Stepwise redesign of a minibinder against translation initiation factor IF-1

The target is bacterial translation initiation factor IF-1, and the binder is a minibinder of 86 residues.

Target sequence: MSRDDLIQLDGTVVEVLTDGNFKVETDTGQALLARLAGKLRKFRIRVILGDRVTVGVSPYDPSHGLILHRHREDNRGPAGPPPRRGNRR

Starting binder sequence: SPEVMAEIRAFAAKGTATDAEYKAFGARIKRLAAGMSRRELKESAQRMHRFRLRLIRRTKSPKKRRYYRRVMREAFVQFLQAMQAQ

Predicted structure:
């Protein structure tokens, strides 16, 4: 029912799909089709190929998951984006 | 599967485990899951989930809750893997 009821698995995004879905391979080798949780979408969290994520899985629909958290990683490239968010966009 | 739930209950009752013990537990669950049909896997996973929710709800100690969450995650991963292997 709630997201606290989900089994949380760590994994890596191995494919970014066109309709806002992601293919995630868990650390134990399971493949899941996942989408961003509404919270991540609300805050415009971007998830890209290679990102480390936590996926919530329900036993009632175990081939699908919800990306609950994007782990902080050095996947932004060497140049780094501007850190400024002081003006509106 | 009564056999899977018996294994889970026994391992949960230990209250703690070494990494080797977690690995052995996972292997036992994997063996039991390999003999199950797709329907049995789903039914067992649902029963396991209900047990997890009840167990966590009744457990006040944060340390015990962390242990139980890991036990249940280790077991569930074996079922997920078995479902994908058909």
């Amino acid at each position: 029912m709630s997201r606290d009821d989900l089994i949380q698995l760590d994994g890596t995004v191995v494919e970014v799909l066109t309709d806002g879905n992601f293919k995630v391979e868990t650390d134990t080798g399971q493949a899941l089709l996942a989408r961003l949780a509404g919270k991540l979408r609300k805050f415009r969290i971007r998830v890209i190929l290679g990102d480390r994520v936590t996926v919530g899985v329900s036993p009632y629909d175990p081939s699908h998951g919800l990306i609950l958290h994007r782990h902080r990683e050095d996947n932004r490239g060497p140049a780094g984006p501007p850190p400024r968010r002081g003006n509106r966009r | 599967s009564p056999e899977v739930m018996a294994e889970i209950r026994a391992f949960a009752a230990k209250g703690t485990a070494t990494d080797a013990e977690y690995k052995a537990f996972g292997a036992r669950i994997k063996r039991l899951a390999a003999g199950m049909s797709r329907r049995e896997l789903k039914e067992s996973a649902q029963r396991m989930h209900r047990f997890r929710l009840r167990l966590i709800r009744r457990t006040k100690s944060p340390k015990k809750r962390r242990y139980y969450r890991r036990v249940m995650r280790e077991a569930f991963v074996q079922f997920l893997q078995a479902m994908q292997a058909q």

All structures and outcomes below are computed, not measured: a model generated each interface, and the effect on binding was predicted by scoring it.

1. The first replacement is F76I, in helix 4 of the binder. In the starting design F76 packs against I7, V57 and P59 of the target, so the change swaps an aromatic ring for a smaller, branched aliphatic chain. The result is a better predicted binder, and F76I is carried forward. I76 itself keeps only I7. Elsewhere Q46 reaches P59, H49 reaches I7 and R50 hydrogen-bonds to Y60, while L80 and M83 lose P62. With contacts both won and lost, the gain has no clear explanation in them.

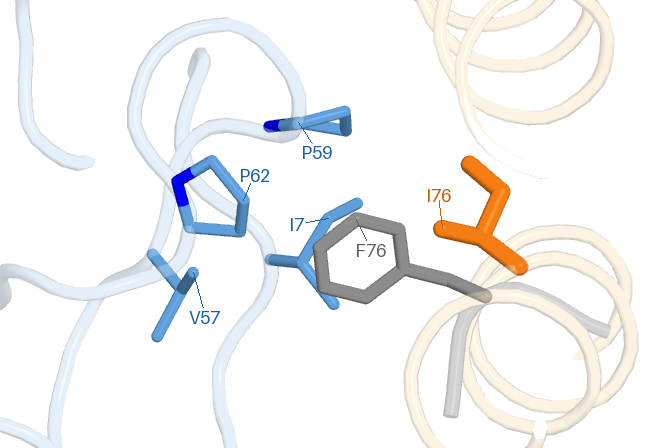
Close-up of F76I, with the old side chain in gray, the new one in orange and target residues I7, V57, P59 and P62 in blue. These views use one predicted model apiece and draw its polar contacts as dashes; the text counts only contacts that most of the models share.

2. The next step makes one replacement, M72R, also in helix 4. M72 has no steady contact with the target, so a flexible nonpolar chain gives way to a longer, positively charged one. Predicted affinity decreases sharply, and M72 is kept. The model no longer settles on a definite placement for the binder, so there are no new contacts to read. Since M72 was touching nothing steadily, the old contacts do not explain the loss either.

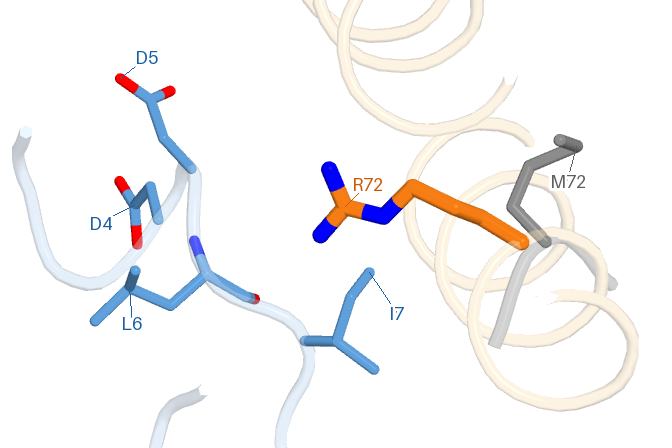
Close-up of M72R, laid onto the earlier design's pose, with target residues D4, D5, L6 and I7.

3. Two replacements in helix 4 are made together, R73D and Q84E. R73 packs on I7 of the target and Q84 packs on Q30. The pair is far inferior by the score and is dropped. Neither new side chain has a reliable position at the interface. Both replacements add negative charge, which probably suits a target with acidic residues at D4 and D5 poorly, but the step cannot say which of the two does the harm.

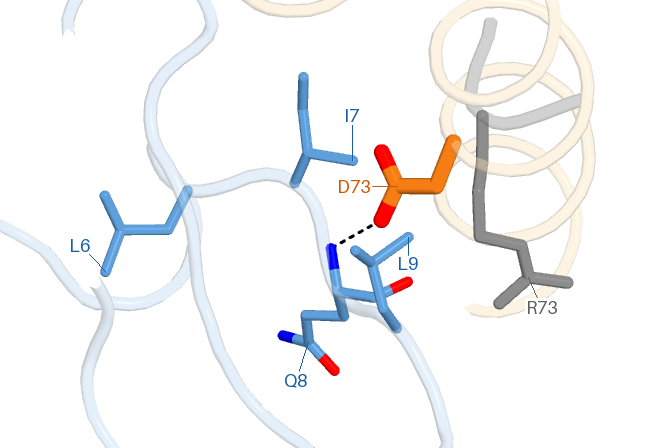
Close-up of R73D, with target residues L6, I7, Q8 and L9.

4. This step joins R52K in helix 3 to L80N in helix 4. The side chain of R52 hydrogen-bonds to the backbone of D4, D5 and L6 and packs on I7, while L80 rests on Q30. The outcome is a large predicted loss, and the best design so far stands. The binder's placement becomes uncertain, leaving no contacts to compare. Lysine keeps the charge of arginine but can form fewer hydrogen bonds, and asparagine is polar where leucine was not. Either change could be responsible.

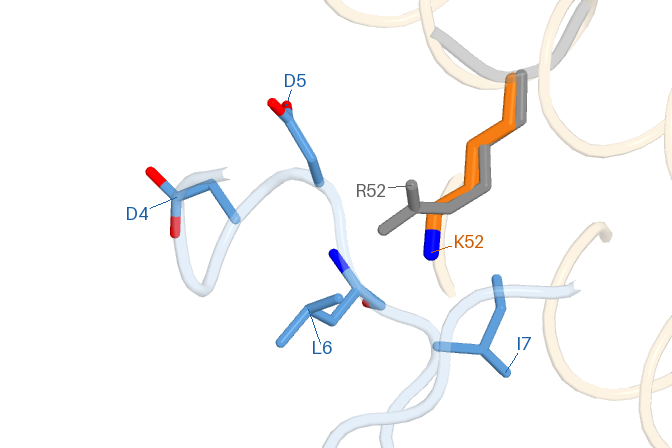
Close-up of R52K, laid onto the earlier design's pose, with target residues D4, D5, L6 and I7.

5. Here Q46I in helix 3 is combined with M72R in helix 4. Q46 packs on P59 and Y60 of the target, and M72 still has no steady contact. Together they give a better predicted binder, and both are carried forward. I46 keeps P59 and Y60. R72 hydrogen-bonds to the backbone of D4, forms a salt bridge with D5 and packs on I7. K42 now hydrogen-bonds to the backbone of Y60 and packs on that residue, and I76 gains P59. In exchange, H49 leaves Y60 and R52 gives up its hydrogen bonds to D4 and D5. A nonpolar chain beside P59 and Y60, with a positive one beside the acidic pair, is a plausible reason. M72R alone fared far worse in step 2, so the gain belongs to the combination; Q46I was not tried alone.

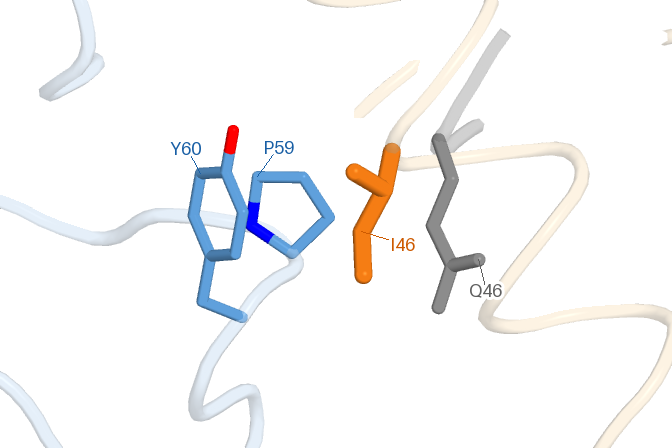
Close-up of Q46I, with target residues P59 and Y60.

6. R50Y is a single replacement in helix 3. R50 packs on Y60 of the target, and the change trades a long, charged chain for an aromatic one. It is a far poorer predicted binder, so R50 remains. The model finds no dependable arrangement for the new interface. Losing a positive charge near an acidic stretch of the target may contribute, though the single contact of R50 hardly accounts for so large a fall.

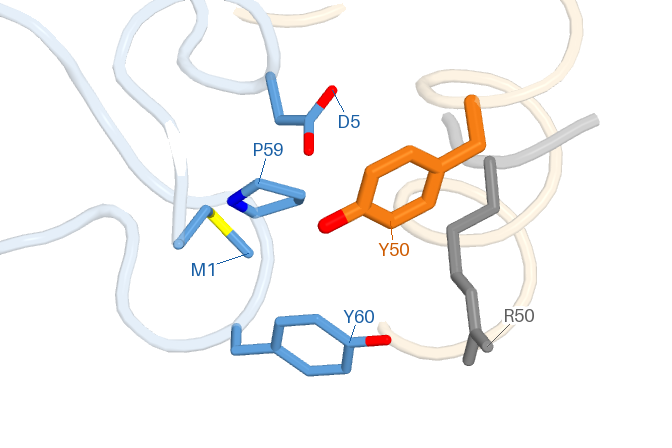
Close-up of R50Y, with target residues M1, D5, P59 and Y60.

7. This step pairs R39E in helix 3 with I76F in helix 4, the second restoring the starting residue. R39 has no steady contact with the target; I76 packs on I7 and P59. The predicted affinity decreases, and neither replacement is kept. E39 still touches nothing steadily, while F76 covers I7, V57 and P59. L53 gains D5 and R57 forms a salt bridge with it, but R72 loses its own salt bridge to D5 and Q84 leaves Q30. The wider cover from F76 does not rescue the pair, and the contacts do not show which replacement costs more.

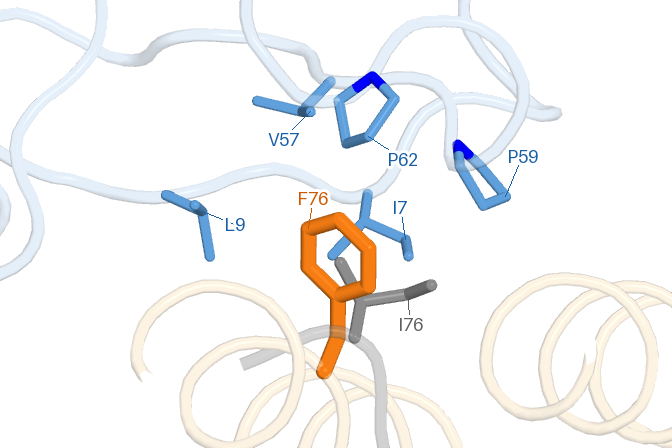
Close-up of I76F, with target residues I7, L9, V57, P59 and P62.

8. K42H is a single replacement in helix 3. The side chain of K42 hydrogen-bonds to the backbone of Y60 and packs on the same residue. The new design is inferior by the score, and K42 stays. H42 hydrogen-bonds to the backbone of P59 instead and no longer packs on Y60, while the salt bridge between R72 and D5 disappears. Histidine is shorter than lysine and mostly uncharged, which probably makes it a weaker partner here.

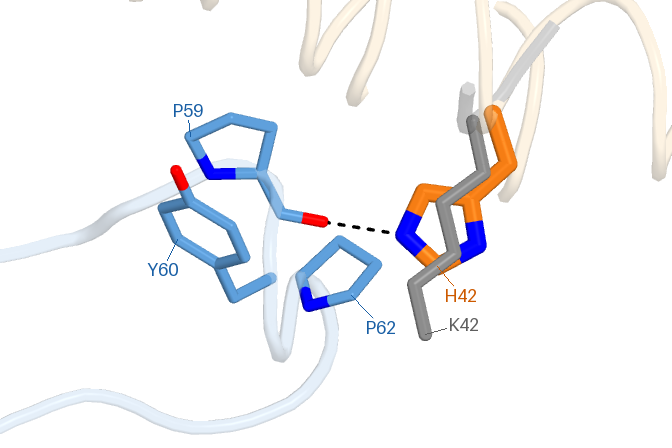
Close-up of K42H, with target residues P59, Y60 and P62.

9. I46R in helix 3 is tried with Q81N in helix 4. I46 packs on P59 and Y60 of the target, and Q81 only grazes T28 and Q30. A large predicted loss follows, and the pair is set aside. R46 still packs on P59 and Y60, and the side chain of N81 hydrogen-bonds to the backbone of T28 and to Q30. However, K42 loses both its contacts with Y60, and R72 loses its salt bridge with D5. A likely reason is that the charge of R46 crowds out the nearby positive K42, though the share of Q81N is unknown.

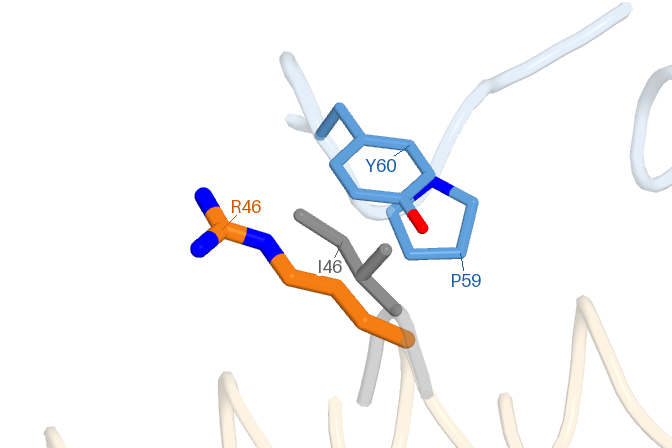
Close-up of I46R, with target residues P59 and Y60.

10. The replacements are L53N in helix 3 and V77L in helix 4. L53 packs on D4 of the target, and V77 packs on L9 and T28. Together they make a far poorer predicted binder, so both original residues return. No trustworthy interface is modelled. Asparagine gives up nonpolar surface, and leucine is bulkier than valine where the chain meets L9 and T28; either could matter, and the step does not separate them.

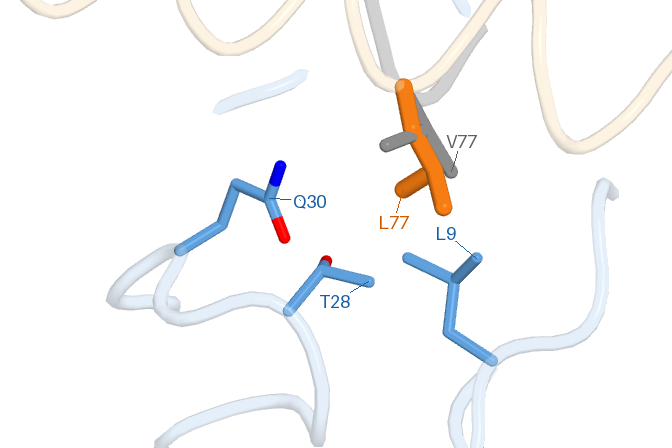
Close-up of V77L, with target residues L9, T28 and Q30.

11. H49Y in helix 3 comes with V77I in helix 4. The side chain of H49 hydrogen-bonds to the backbone of D5 and packs on D5, I7 and P59; V77 packs on L9 and T28. The step brings a predicted loss, and neither replacement is carried forward. Y49 keeps all of those contacts and adds M1 and Y60. I77 keeps L9 and T28, and its own backbone hydrogen-bonds to Q30. Q81 and M83 also gain contacts, with T28 and P62. Against this, R72 loses both D5 and I7, and R73 loses I7. The lost contacts of the two arginines are the likeliest cost, whichever replacement displaces them.

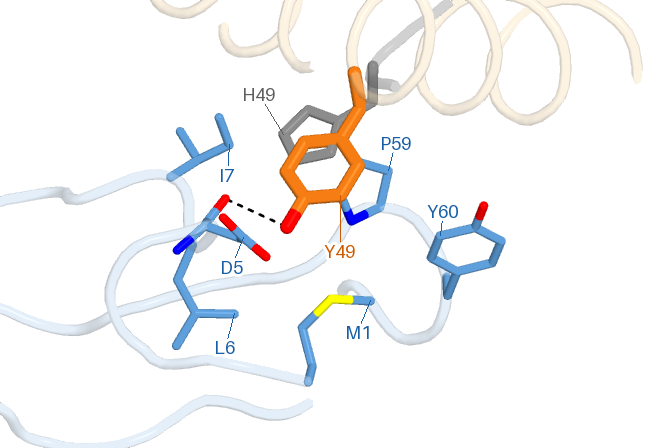
Close-up of H49Y, with target residues M1, D5, L6, I7, P59 and Y60.

12. F79M is a single replacement in helix 4. F79 packs on P59 and P62 of the target, and methionine is also nonpolar but flexible and not aromatic. Predicted affinity decreases greatly, and F79 is retained. The pose is lost, so no new contacts can be described. A rigid aromatic ring is probably a better match for the two prolines than a flexible chain.

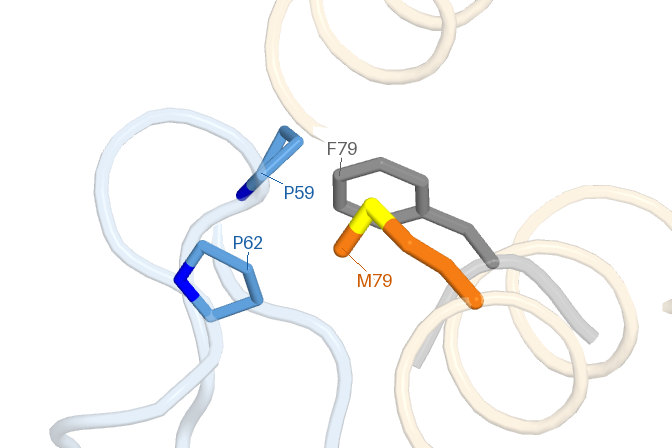
Close-up of F79M, with target residues P59 and P62.

13. H49I returns to position 49 in helix 3, this time alone. H49 hydrogen-bonds through its side chain to the backbone of D5 and packs on D5, I7 and P59. The variant is far inferior by the score, and H49 is kept. The model cannot place the binder with any certainty. Isoleucine could still pack on I7 and P59, but its side chain cannot hydrogen-bond to D5, which is a likely part of the loss.

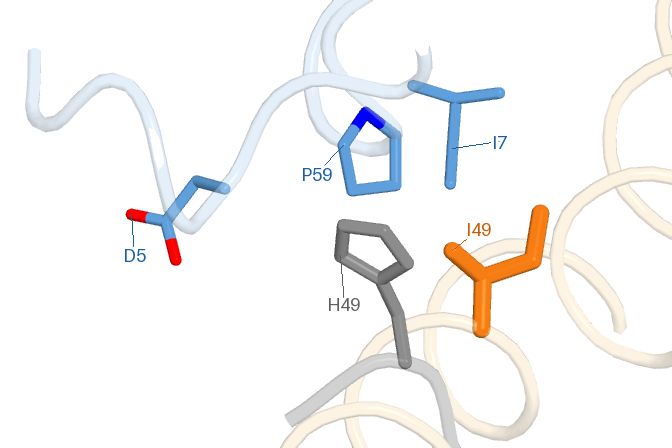
Close-up of H49I, with target residues D5, I7 and P59.

14. Two neighbors in helix 3 change together, A45S and I46L. A45 lies at the fringe of P59, and I46 packs on P59 and Y60 of the target. This is another large predicted loss, and the best design so far is unchanged. The interface is not modelled with any assurance. Both replacements are chemically mild, and the earlier contacts do not explain why the pair fares so badly.

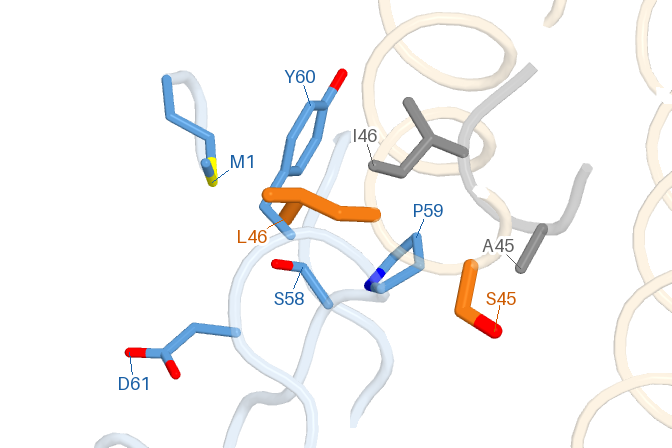
Close-up of I46L and A45S, laid onto the earlier design's pose, with target residues M1, S58, P59, Y60 and D61.

15. R52L in helix 3 is combined with I76F in helix 4. By now R52 has no steady contact with the target, and I76 packs on I7 and P59. The pair is far superior by the score, and both replacements are carried forward. L52 also has no steady contact, but F76 packs on I7, L9, V57, P59 and P62. I56 and R69 both reach D4, the latter through a salt bridge, and M83 gains P62. The hydrogen bond from H49 to D5, the salt bridge from R72 to D5 and the contact of R73 with I7 are lost. The broad nonpolar cover from F76 is a plausible reason, but I76F accompanied a loss in step 7, so its value seems to depend on what surrounds it, and the share of R52L remains open.

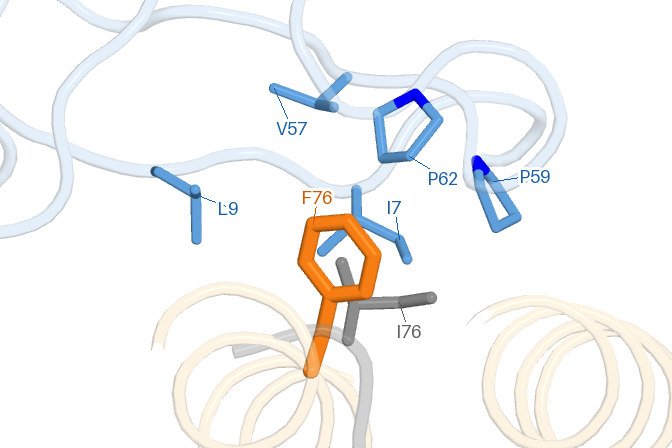
Close-up of I76F, with target residues I7, L9, V57, P59 and P62.

16. K42L in helix 3 is paired with F76V in helix 4. The side chain of K42 hydrogen-bonds to the backbone of Y60 and packs on that residue, and F76 packs on I7, L9, V57, P59 and P62. The result is a far poorer predicted binder, and both replacements are dropped. L42 packs on P62 instead, and V76 keeps only I7. H49 leaves D5, R57 forms a salt bridge with D5, and R69 comes close to R3, a residue of like charge. Lost nonpolar cover at position 76 and the lost hydrogen bond at 42 both fit the outcome, but cannot be weighed separately.

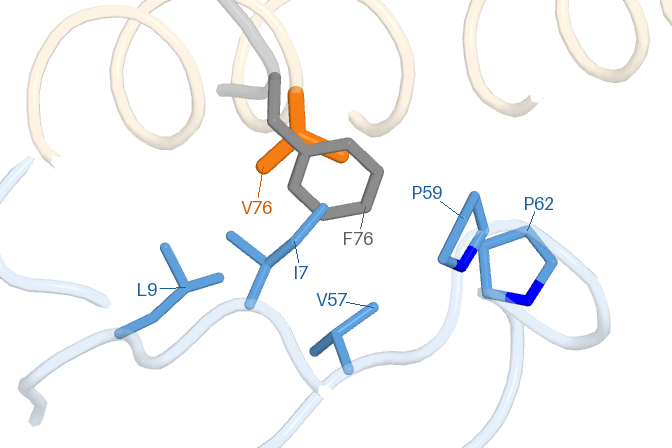
Close-up of F76V, with target residues I7, L9, V57, P59 and P62.

17. I46H in helix 3 is joined to L80E in helix 4. I46 packs on P59 and Y60 of the target, and L80 packs on Q30 and P62. Predicted affinity decreases by a large margin, so I46 and L80 stay. H46 keeps P59 and Y60 and adds a hydrogen bond to the backbone of P59. E80 keeps Q30, to which its own backbone hydrogen-bonds, but loses P62. H49, L53 and R57 all gain contacts with D5, while K42 loses Y60 entirely and V77 loses L9. A charged chain in place of leucine beside P62 is a likely cost, with the part played by I46H unresolved.

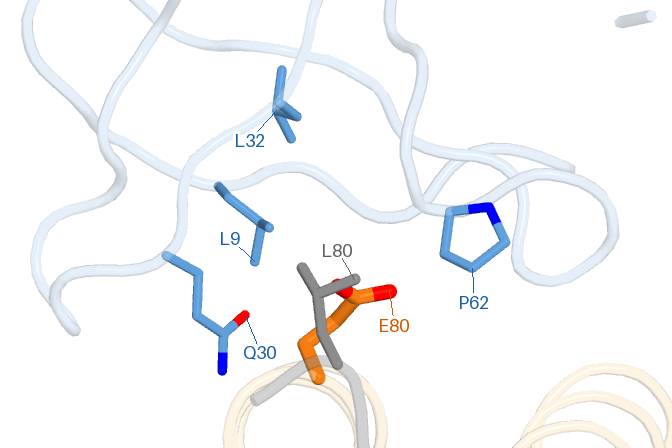
Close-up of L80E, with target residues L9, Q30, L32 and P62.

18. Two replacements in helix 3 are made together, A45M and L53Q. A45 only skims P59 of the target, and L53 packs on D4. The pair gives a predicted loss, and neither is kept. M45 packs on P62. Q53 hydrogen-bonds through its side chain to the backbone of D4 and to D5, and packs on D5, while R57 forms a salt bridge with D5. Yet R69 loses its salt bridge with D4, and M83 loses P62. The new polar contacts apparently do not repay those losses.

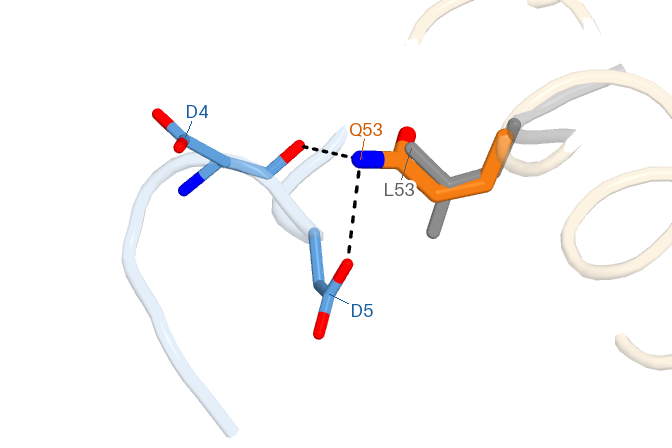
Close-up of L53Q, with target residues D4 and D5.

The best design overall is therefore the one reached in step 15. It differs from the start by Q46I, R52L and M72R, since position 76 has returned to phenylalanine. It is a far better predicted binder than the starting design.

Final binder sequence: SPEVMAEIRAFAAKGTATDAEYKAFGARIKRLAAGMSRRELKESAIRMHRFLLRLIRRTKSPKKRRYYRRVRREAFVQFLQAMQAQ

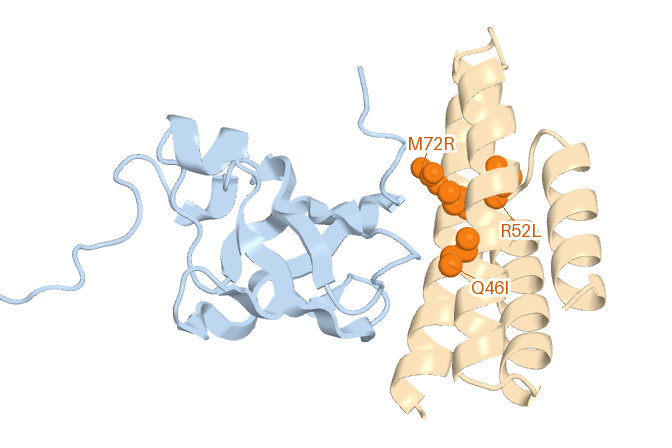
The whole final complex, with the target in pale blue, the binder in pale orange and the side chains that differ from the start as orange spheres.

What this target wants, as far as the predictions show, is a nonpolar center with positive charge at its acidic edge. The center is held from helix 4. F76 covers I7, L9, V57, P59 and P62, and L80 and M83 add to the cover at P62. The predictions favor phenylalanine at 76 in the final setting, though isoleucine did better in the starting one. They also favor keeping F79, V77 and L80; polar or acidic replacements at 80 came only with large predicted losses, always alongside another change.

At the edge formed by D4 and D5, the predictions favor arginine at 69 and 72, with the caution that M72R helped only together with Q46I. Acidic replacements on the binder are best avoided, since every step that included one was predicted to bind less well.

Around P59 and Y60, helix 3 does best in these predictions with isoleucine at 46, lysine at 42 and histidine at 49. Arginine, histidine and leucine at 46 all fared far worse, each with a partner change. Histidine at 42 and isoleucine at 49 were poorer on their own. Finally, a new contact is not a gain in itself: several replacements added contacts at their own position while others were lost elsewhere, and the design as a whole was predicted to be worse.